A binder to this site on a bacterial nucleotidyltransferase domain-containing protein has to satisfy a chemically mixed surface. Acidic side chains on the strands and loops lie near helices that carry arginines, aliphatic residues and a tryptophan. Covering the nonpolar parts risks burying charges without partners. The binder here was a nanobody (VHH). All structures and binding effects below came from computation, not experiment.

Target sequence: MVDATVMSAIRAYLDQVREAGIHVSRAVLFGSHARGQGGPDSDIDLVVIAPEFDPRPDRELVRRLWRVRATSDSRIEPIAAGVRQWEREDGSALLELARREGVEVG

Starting nanobody: QVQLVESGGGLVQPRGSLRLSCAASGFINYIYSRSWYRQAPGKEREMVSTIIHYVDFENYSDSVKGRFTISRDNAKNTVYLHMNSLKPEDTAVYYCNAKLRFGTPWGQGTQVTVSS

A model of the two together, with the target as the first chain:
Amino acid sequence: MVDATVMSAIRAYLDQVREAGIHVSRAVLFGSHARGQGGPDSDIDLVVIAPEFDPRPDRELVRRLWRVRATSDSRIEPIAAGVRQWEREDGSALLELARREGVEVG
Amino acid sequence: QVQLVESGGGLVQPRGSLRLSCAASGFINYIYSRSWYRQAPGKEREMVSTIIHYVDFENYSDSVKGRFTISRDNAKNTVYLHMNSLKPEDTAVYYCNAKLRFGTPWGQGTQVTVSS
């Protein structure tokens, strides 16, 4: 069960990402918080899925995710993924972990 | 499995420099990113810098921006934190973390002490 304060932090972060011009379609929490094993110092591992990241995320868009993090919740570790990238199982092994074990959060 | 070993910490004078190393062993092809964190006594652990392997991107916390540089040596499977213009506030245990297919392993930490 994901802690309510973590969910609130994620929702606030995603709102700010959308305000920054990224059309987030889905987000997936994975790692210790998704397993209900996160503590107050645990990273919030979050896949942010948006069409702007297709065919692959570029440096400027990734910087934007990290800049929003700095003004919302510094525990958030964002991972950019394209919509097609997410659907095709293309890309990194970390996205495969998130697909199998993650919790959809937005 | 991937194991992470930090090294390079020590005692330095203010405005001095250090290079920390985070050596990875095991199935390194699965590493997505590496980060440096630090924790001073009585404080929460904080991110210092992250290097992302799938895109050419590095991030730094505001407190170290312009003084610290993260870099990667693929041949040695090692990520470095080059610390310049060190201040007493940089005193902490520095930890390396990796994001990979099978989890998010942490190193044991290396102590950096900047004399005041």

Residues are numbered sequentially along each chain, not by an antibody scheme. Changes always refer to the nanobody, and each mutant was made from and compared with the template, the best design up to that point. The first template, the starting nanobody, could not be placed reliably on the target.

## Mutant 1

Y32->F + F57->I + E58->F + N97->S was computed to be unfavorable. The changes spanned all three CDRs, removing a hydroxyl and a negative charge, trading a ring for a branched chain and shortening a polar residue. Neither template nor mutant had a dependable placement, so contacts could not explain the result.

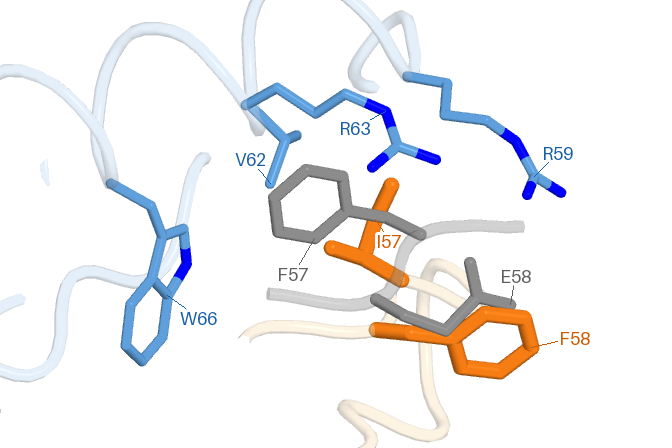
F57->I and E58->F near target R59, V62, R63 and W66, with old side chains in gray, new ones in orange and target residues in blue. Each close-up shows one of several predicted models, with close polar atoms joined by dashes; the text follows the consensus of the predictions, so the two can differ.

## Mutant 2

F57->S + R101->E also came out unfavorable in the computation. CDR2 lost an aromatic ring and a charge in CDR3 was reversed. The binding mode remained undefined, leaving no way to tell which change was responsible.

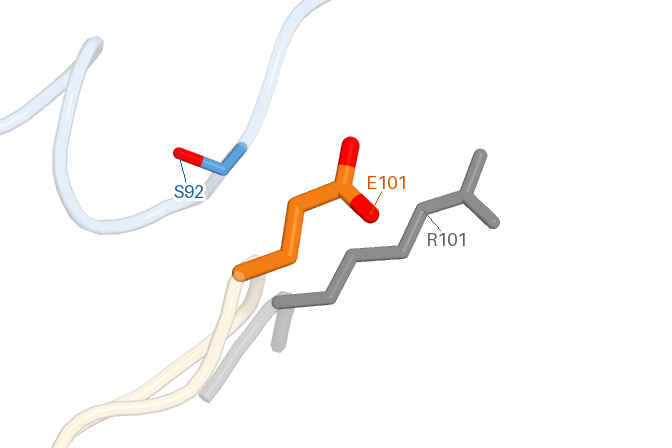
R101->E near target S92, with the old binder laid onto the new pose.

## Mutant 3

R101->G was computed to be favorable and became the template. The nanobody now took up a defined position, in which the backbone of G101 in CDR3 hydrogen-bonded to the backbone of target G31. Removing the long, charged side chain may have let the loop approach closely, and glycine's flexibility could have helped it fit.

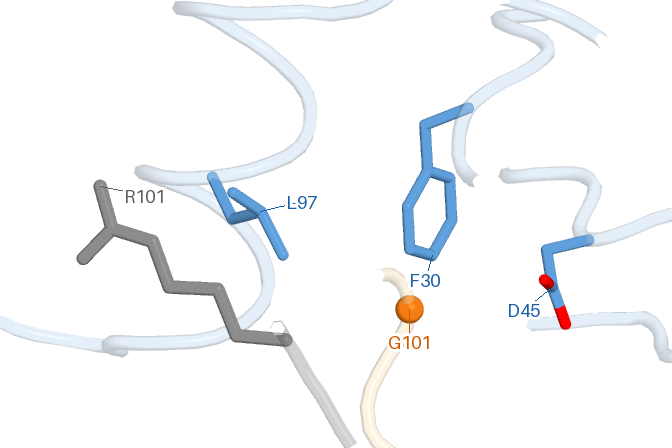
R101->G near target F30, D45 and L97, with the old binder laid onto the new pose.

## Mutant 4

The computed effect of Y54->D + G101->L was unfavorable. In the template, Y54 in CDR2 rested against target P57 and I79 and hydrogen-bonded to the backbone of A80, while G101 made its backbone bond. The mutant had no clear placement. Aspartate could not supply the ring's nonpolar surface, and leucine may have crowded CDR3, but the two effects were not separable.

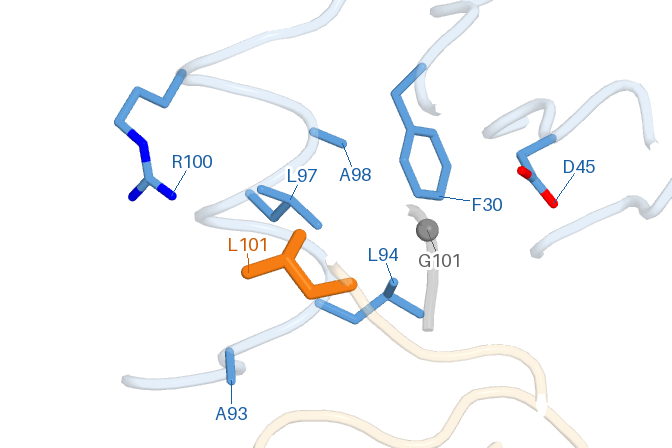
G101->L near target F30, D45, L94 and L97, with the mutant laid onto the template's pose.

## Mutant 5

N29->S was computed to be neutral, and the template was retained. N29 in CDR1 only grazed target A93, and the shorter serine made no lasting contact. So marginal a contact apparently contributed little.

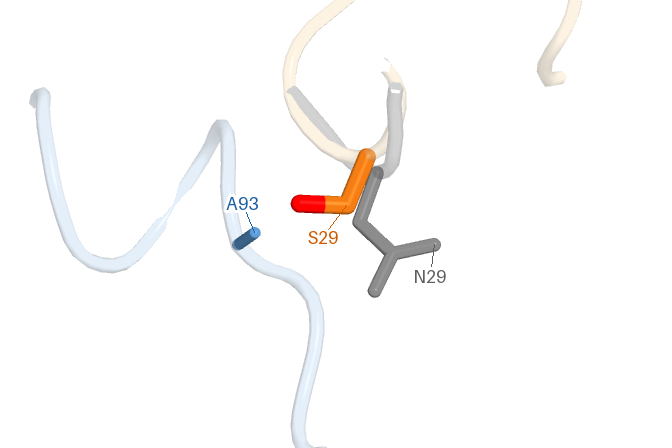
N29->S near target A93.

## Mutant 6

For Y32->D + I52->V + N59->K + F102->Y, the computation gave a strongly unfavorable result. Y32 in CDR1 had hydrogen-bonded to target D45 and lain against I79 and L94. In CDR2, I52 had leaned on target W66 and N59 had brushed it, while F102 in CDR3 had met target L97. The mutant lost its defined position. Replacing a ring with a carboxylate beside target D45 was a plausible cause, though any of the changes could have contributed.

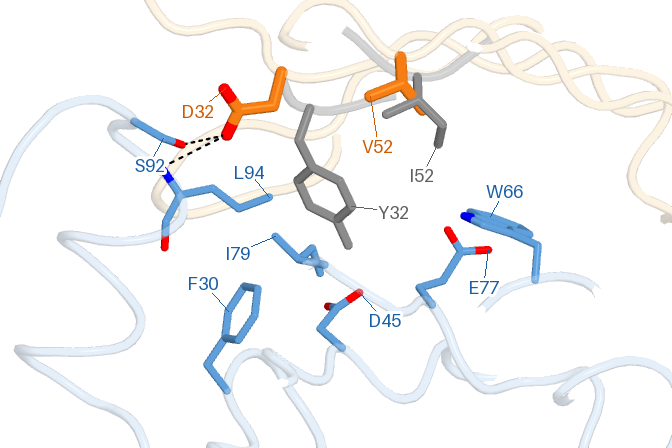
Y32->D and I52->V near target D45, W66, I79 and L94.

## Mutant 7

Y54->F was computed to be strongly unfavorable. Phenylalanine kept the ring that had contacted target P57 and I79, but lacked the hydroxyl needed for a side-chain hydrogen bond to the backbone of target A80. The complex could no longer be modelled reliably, suggesting that this bond helped hold the nanobody in its current orientation.

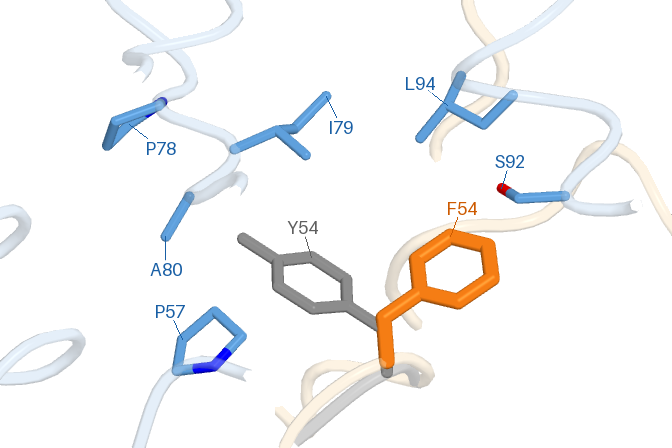
Y54->F near target P57, I79 and A80.

## Mutant 8

N29->S + Y30->N + R34->Y + L100->A was favorable by computation and was carried forward. In CDR1, S29 gave up a faint contact with target A93, N30 only skimmed A93 where the tyrosine had lain against it, and position 34 had no stable contact before or after. A100 in CDR3, like the leucine, lightly touched target L94 and L97.

The larger differences lay elsewhere, because the nanobody shifted. Framework Y37 gained a hydrogen bond to target D43, framework M47 settled against target W66, and V55 in CDR2 reached target R59. Y32 lost its bond to target D45, and Y54 lost both its contact with target I79 and its bond to A80. Smaller side chains may have permitted this reseating, but no single change could be credited.

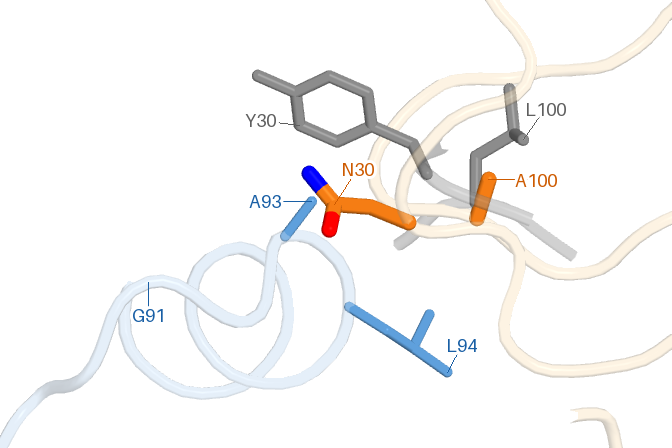
Y30->N and L100->A near target G91, A93 and L94, with the old binder laid onto the new pose.

## Mutant 9

Y32->P was computed to be unfavorable. The tyrosine covered target I79 and L94, whereas proline reached only L94. Framework Y37 gained packing against target D43, which evidently did not compensate. This nonpolar patch seemed to need a larger side chain, and proline may also have constrained CDR1.

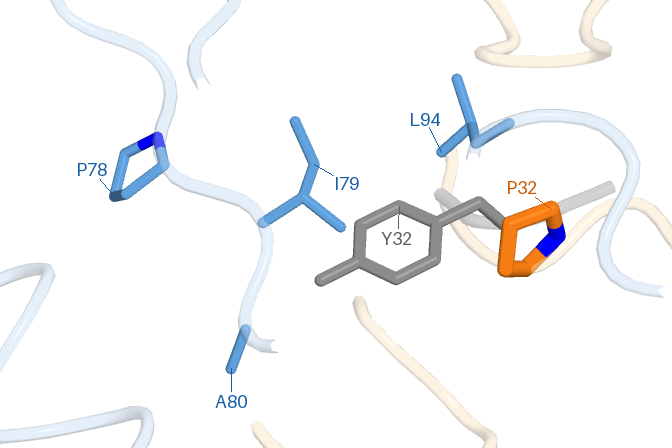
Y32->P near target I79 and L94.

## Mutant 10

The CDR2 pair H53->L + Y54->S gave a favorable computed result and supplied the next template. Position 53 had no persistent target contact as either residue. Since the shift, Y54 had only brushed target R56 and A80, and serine let those contacts go. Nearby, V55 gained a backbone hydrogen bond to target R59, and the nanobody's F57 came to rest against the same arginine. With Y54 no longer bonded to the target, its ring was apparently dispensable, and the pair may have let the loop settle closer to the helix.

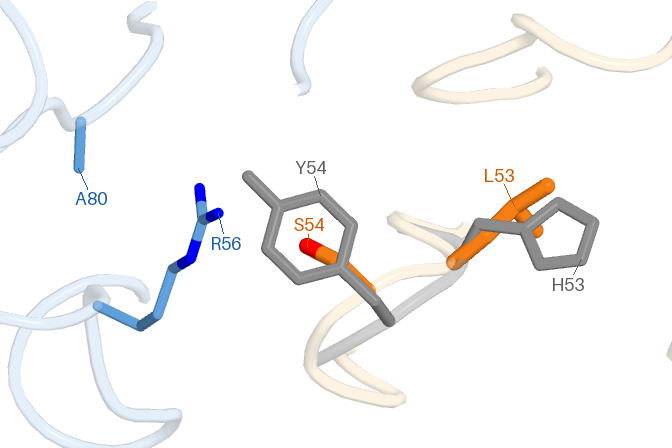
H53->L and Y54->S near target R56 and A80.

## Mutant 11

K99->E was computed to be highly unfavorable. K99 in CDR3 formed salt bridges with target D43, D45 and E77, and also lay along E77. Glutamate put a negative charge at the position serving this acidic cluster, and the mutant had no reliable binding mode. Lost attraction and added repulsion were the likely reasons.

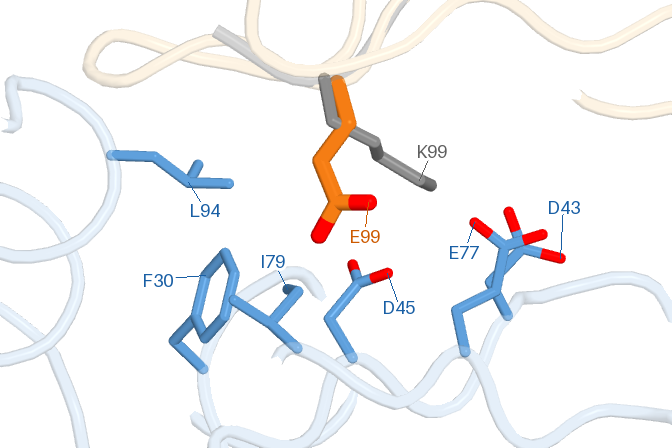
K99->E near target D43, D45 and E77, with the mutant laid onto the template's pose.

## Mutant 12

Computation rated F57->S + K99->H + A100->V + G101->W as strongly unfavorable. The nanobody adopted a different orientation. F57 had covered target R59, V62, R63 and W66, but serine made no stable contact. H99 left the acidic cluster to lie against target I79, L94 and L95 and hydrogen-bond to S92. V100 lost alanine's light contacts with target L94 and L97, and W101 met target V62 and W66, whereas glycine had skimmed A93, L94, L97 and R100. The new contacts apparently could not replace the salt bridges and the aromatic packing.

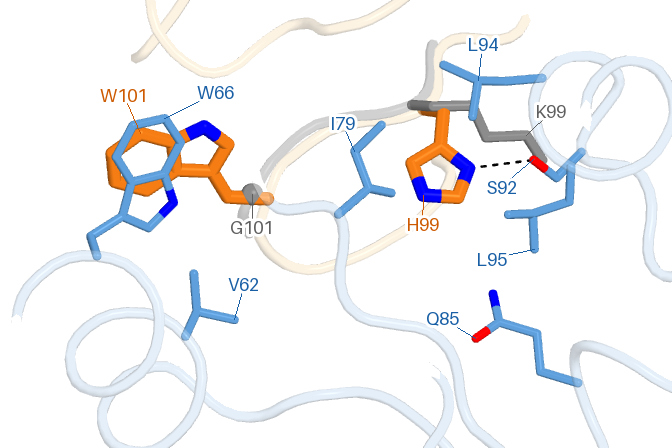
K99->H and G101->W near target V62, W66, I79, S92 and L94, with the old binder laid onto the new pose.

## Mutant 13

I28->T was computed to be favorable and was kept in the template. Neither residue at this CDR1 position made lasting contact with the target, and the only difference noted was that N30 no longer rested on target A93. The contacts did not explain the gain.

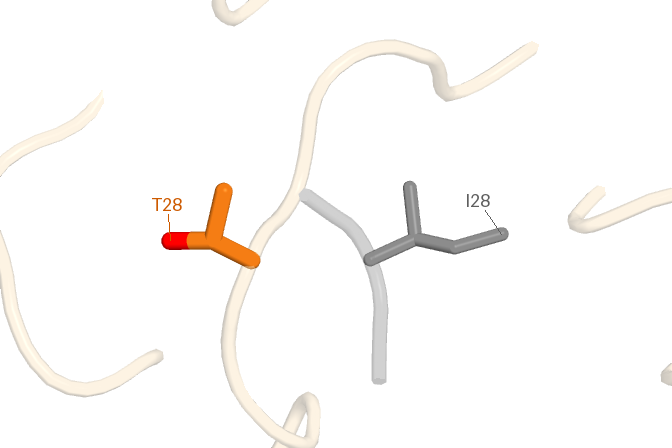
I28->T with the old binder laid onto the new pose and no target residue close enough to be drawn.

## Mutant 14

V55->I + K99->D had a strongly unfavorable computed effect. V55 had fitted against target D58, R59 and V62, with a backbone hydrogen bond to R59, and K99 had paired with the acidic cluster. No dependable placement survived. Charge reversal at position 99 was probably sufficient, as in mutant 11, so tolerance for isoleucine at position 55 remained unknown.

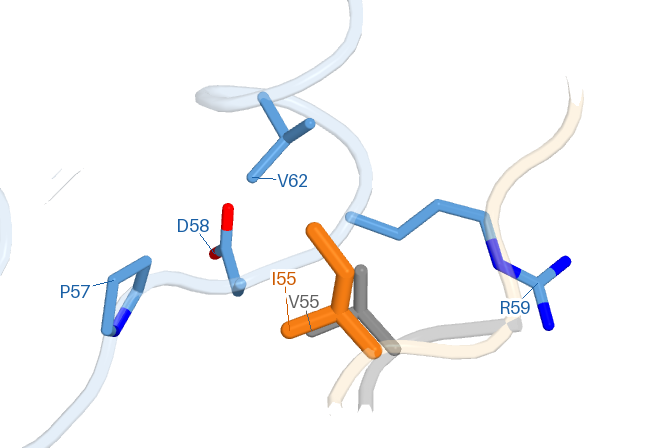
V55->I near target P57, D58, R59 and V62, with the mutant laid onto the template's pose.

## Mutant 15

V55->D was computed to be markedly unfavorable. Valine's contacts with target D58, R59 and V62 gave way to an undefined binding mode. Although the nearby arginine might seem to invite an acid, aspartate would also sit beside target D58 and nonpolar V62. The position appeared better suited to a small hydrophobic side chain.

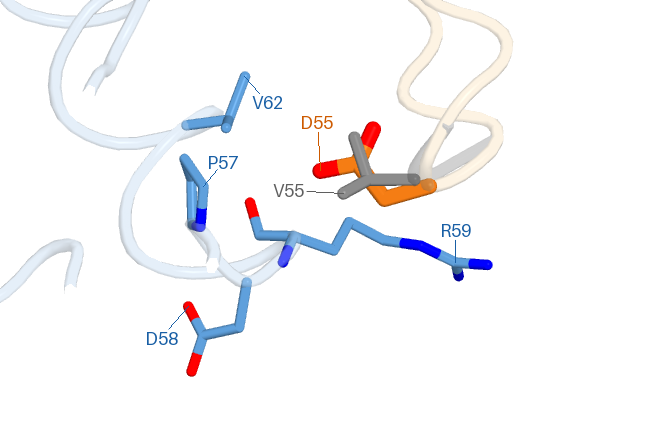
V55->D near target D58, R59 and V62, with the mutant laid onto the template's pose.

## Mutant 16

F57->W proved unfavorable in the computation. Tryptophan contacted the same target residues as phenylalanine, R59, V62, R63 and W66, and the nanobody's D56 even gained a backbone hydrogen bond to target R59. The contacts therefore did not account for the result, though the larger ring may have fitted the helix less comfortably.

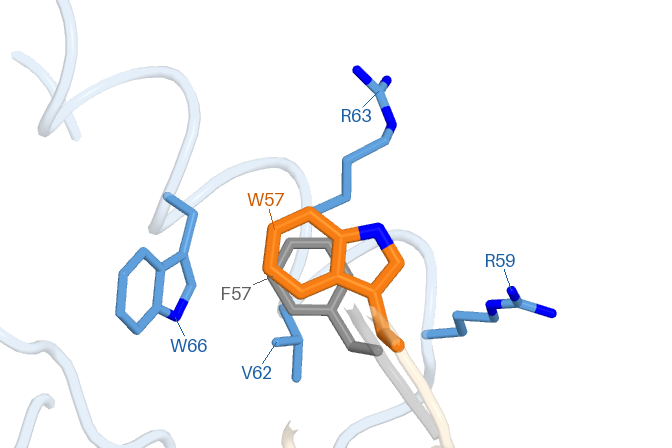
F57->W near target R59, V62, R63 and W66.

## Mutant 17

I52->P + D56->S + K99->L + A100->G was computed to be strongly unfavorable. In the template, I52 lay on target W66, D56 formed a salt bridge with target R59, K99 engaged the acidic cluster, and A100 grazed target L94 and L97. The mutant could not be placed with confidence. It removed the charged partners in both CDR2 and CDR3, and proline and glycine could have altered those loops, so several causes were possible.

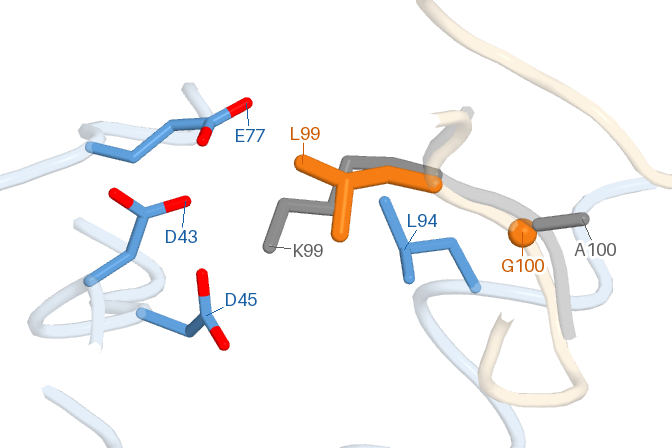
K99->L and A100->G near target D43, D45, E77 and L94, with the mutant laid onto the template's pose.

## Mutant 18

F102->Y made essentially no computed difference and was not adopted. By this stage F102 in CDR3 only skimmed target L97, and tyrosine had no consistent contact. The position seemed too peripheral for an added hydroxyl to matter.

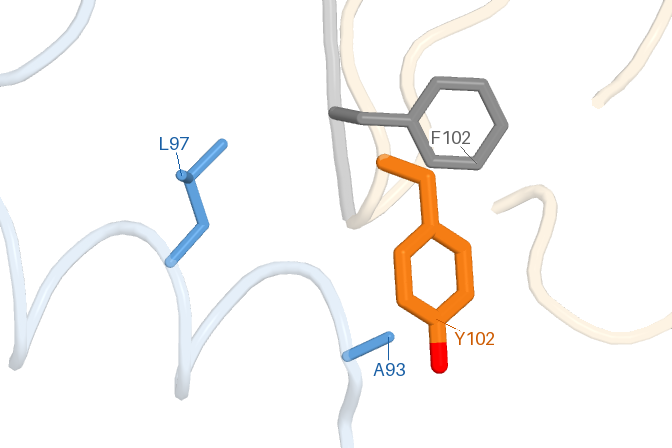
F102->Y near target A93 and L97.

## Mutant 19

N59->T + K99->R + G101->N + F102->L was computed to be very unfavorable. T59 kept asparagine's contact with target W66. R99 retained the salt bridge to target D45 and still lay along E77, but lost the bridges to D43 and E77. N101 rested on target A93 in place of glycine's scattered light contacts, and L102 no longer reached target L97. Arginine's broad, flat head may have matched the cluster less well than lysine's compact ammonium group, although the other changes could share the blame.

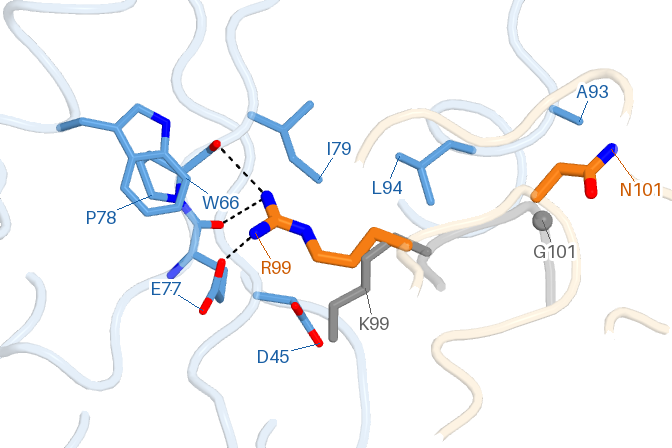
K99->R and G101->N near target D45, E77, A93 and L94.

## The resulting design

The best design was mutant 13, which carried I28->T + N29->S + Y30->N + R34->Y + H53->L + Y54->S + L100->A + R101->G. It was computed to be far more favorable than the start, with a confidently predicted interface.

Final nanobody: QVQLVESGGGLVQPRGSLRLSCAASGFTSNIYSYSWYRQAPGKEREMVSTIILSVDFENYSDSVKGRFTISRDNAKNTVYLHMNSLKPEDTAVYYCNAKAGFGTPWGQGTQVTVSS

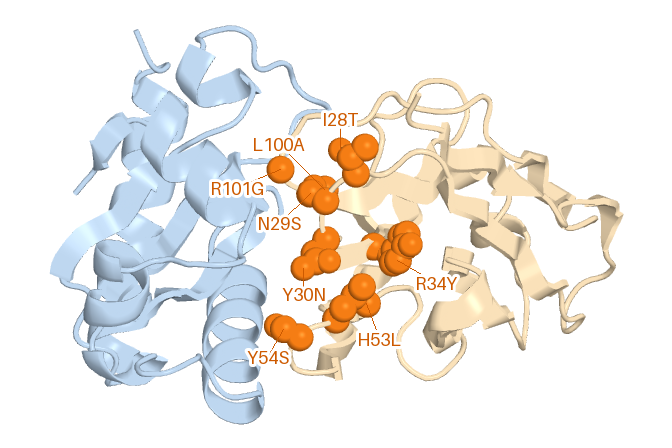
The whole final complex, with the target in pale blue, the nanobody in pale orange and side chains that differ from the start as orange spheres.

## What the target wants

The predictions favored a lysine at binder position 99, paired with target D43, D45 and E77. Every mutant that replaced it was strongly unfavorable, although only glutamate was tested alone. Framework residues extended this polar region, with Y37 hydrogen-bonding to target D43 and R45 making a backbone hydrogen bond to target D41.

On the helix running from target R59 to W66, the predictions favored close, mostly nonpolar packing. Binder M47, T50, I52, F57 and N59 gathered around target W66, and phenylalanine suited position 57 better than tryptophan. Small, hydrophobic V55 and acidic D56 engaged target R59 through packing, a backbone hydrogen bond and a salt bridge. A large ring at binder position 32 covered target I79 and L94.

The changes that were retained all lay outside these main contacts, and most reduced side-chain size, including glycine at 101 and, in combination with other changes, alanine at 100 and serine at 54. The value of a contact depended on the pose, since Y54 mattered in one orientation and was dispensable in the next. The predictions argued against an acid at 55 or 99, proline at 32 and tryptophan at 57, and favored keeping the lysine and the helix contacts intact while trimming the loops around them.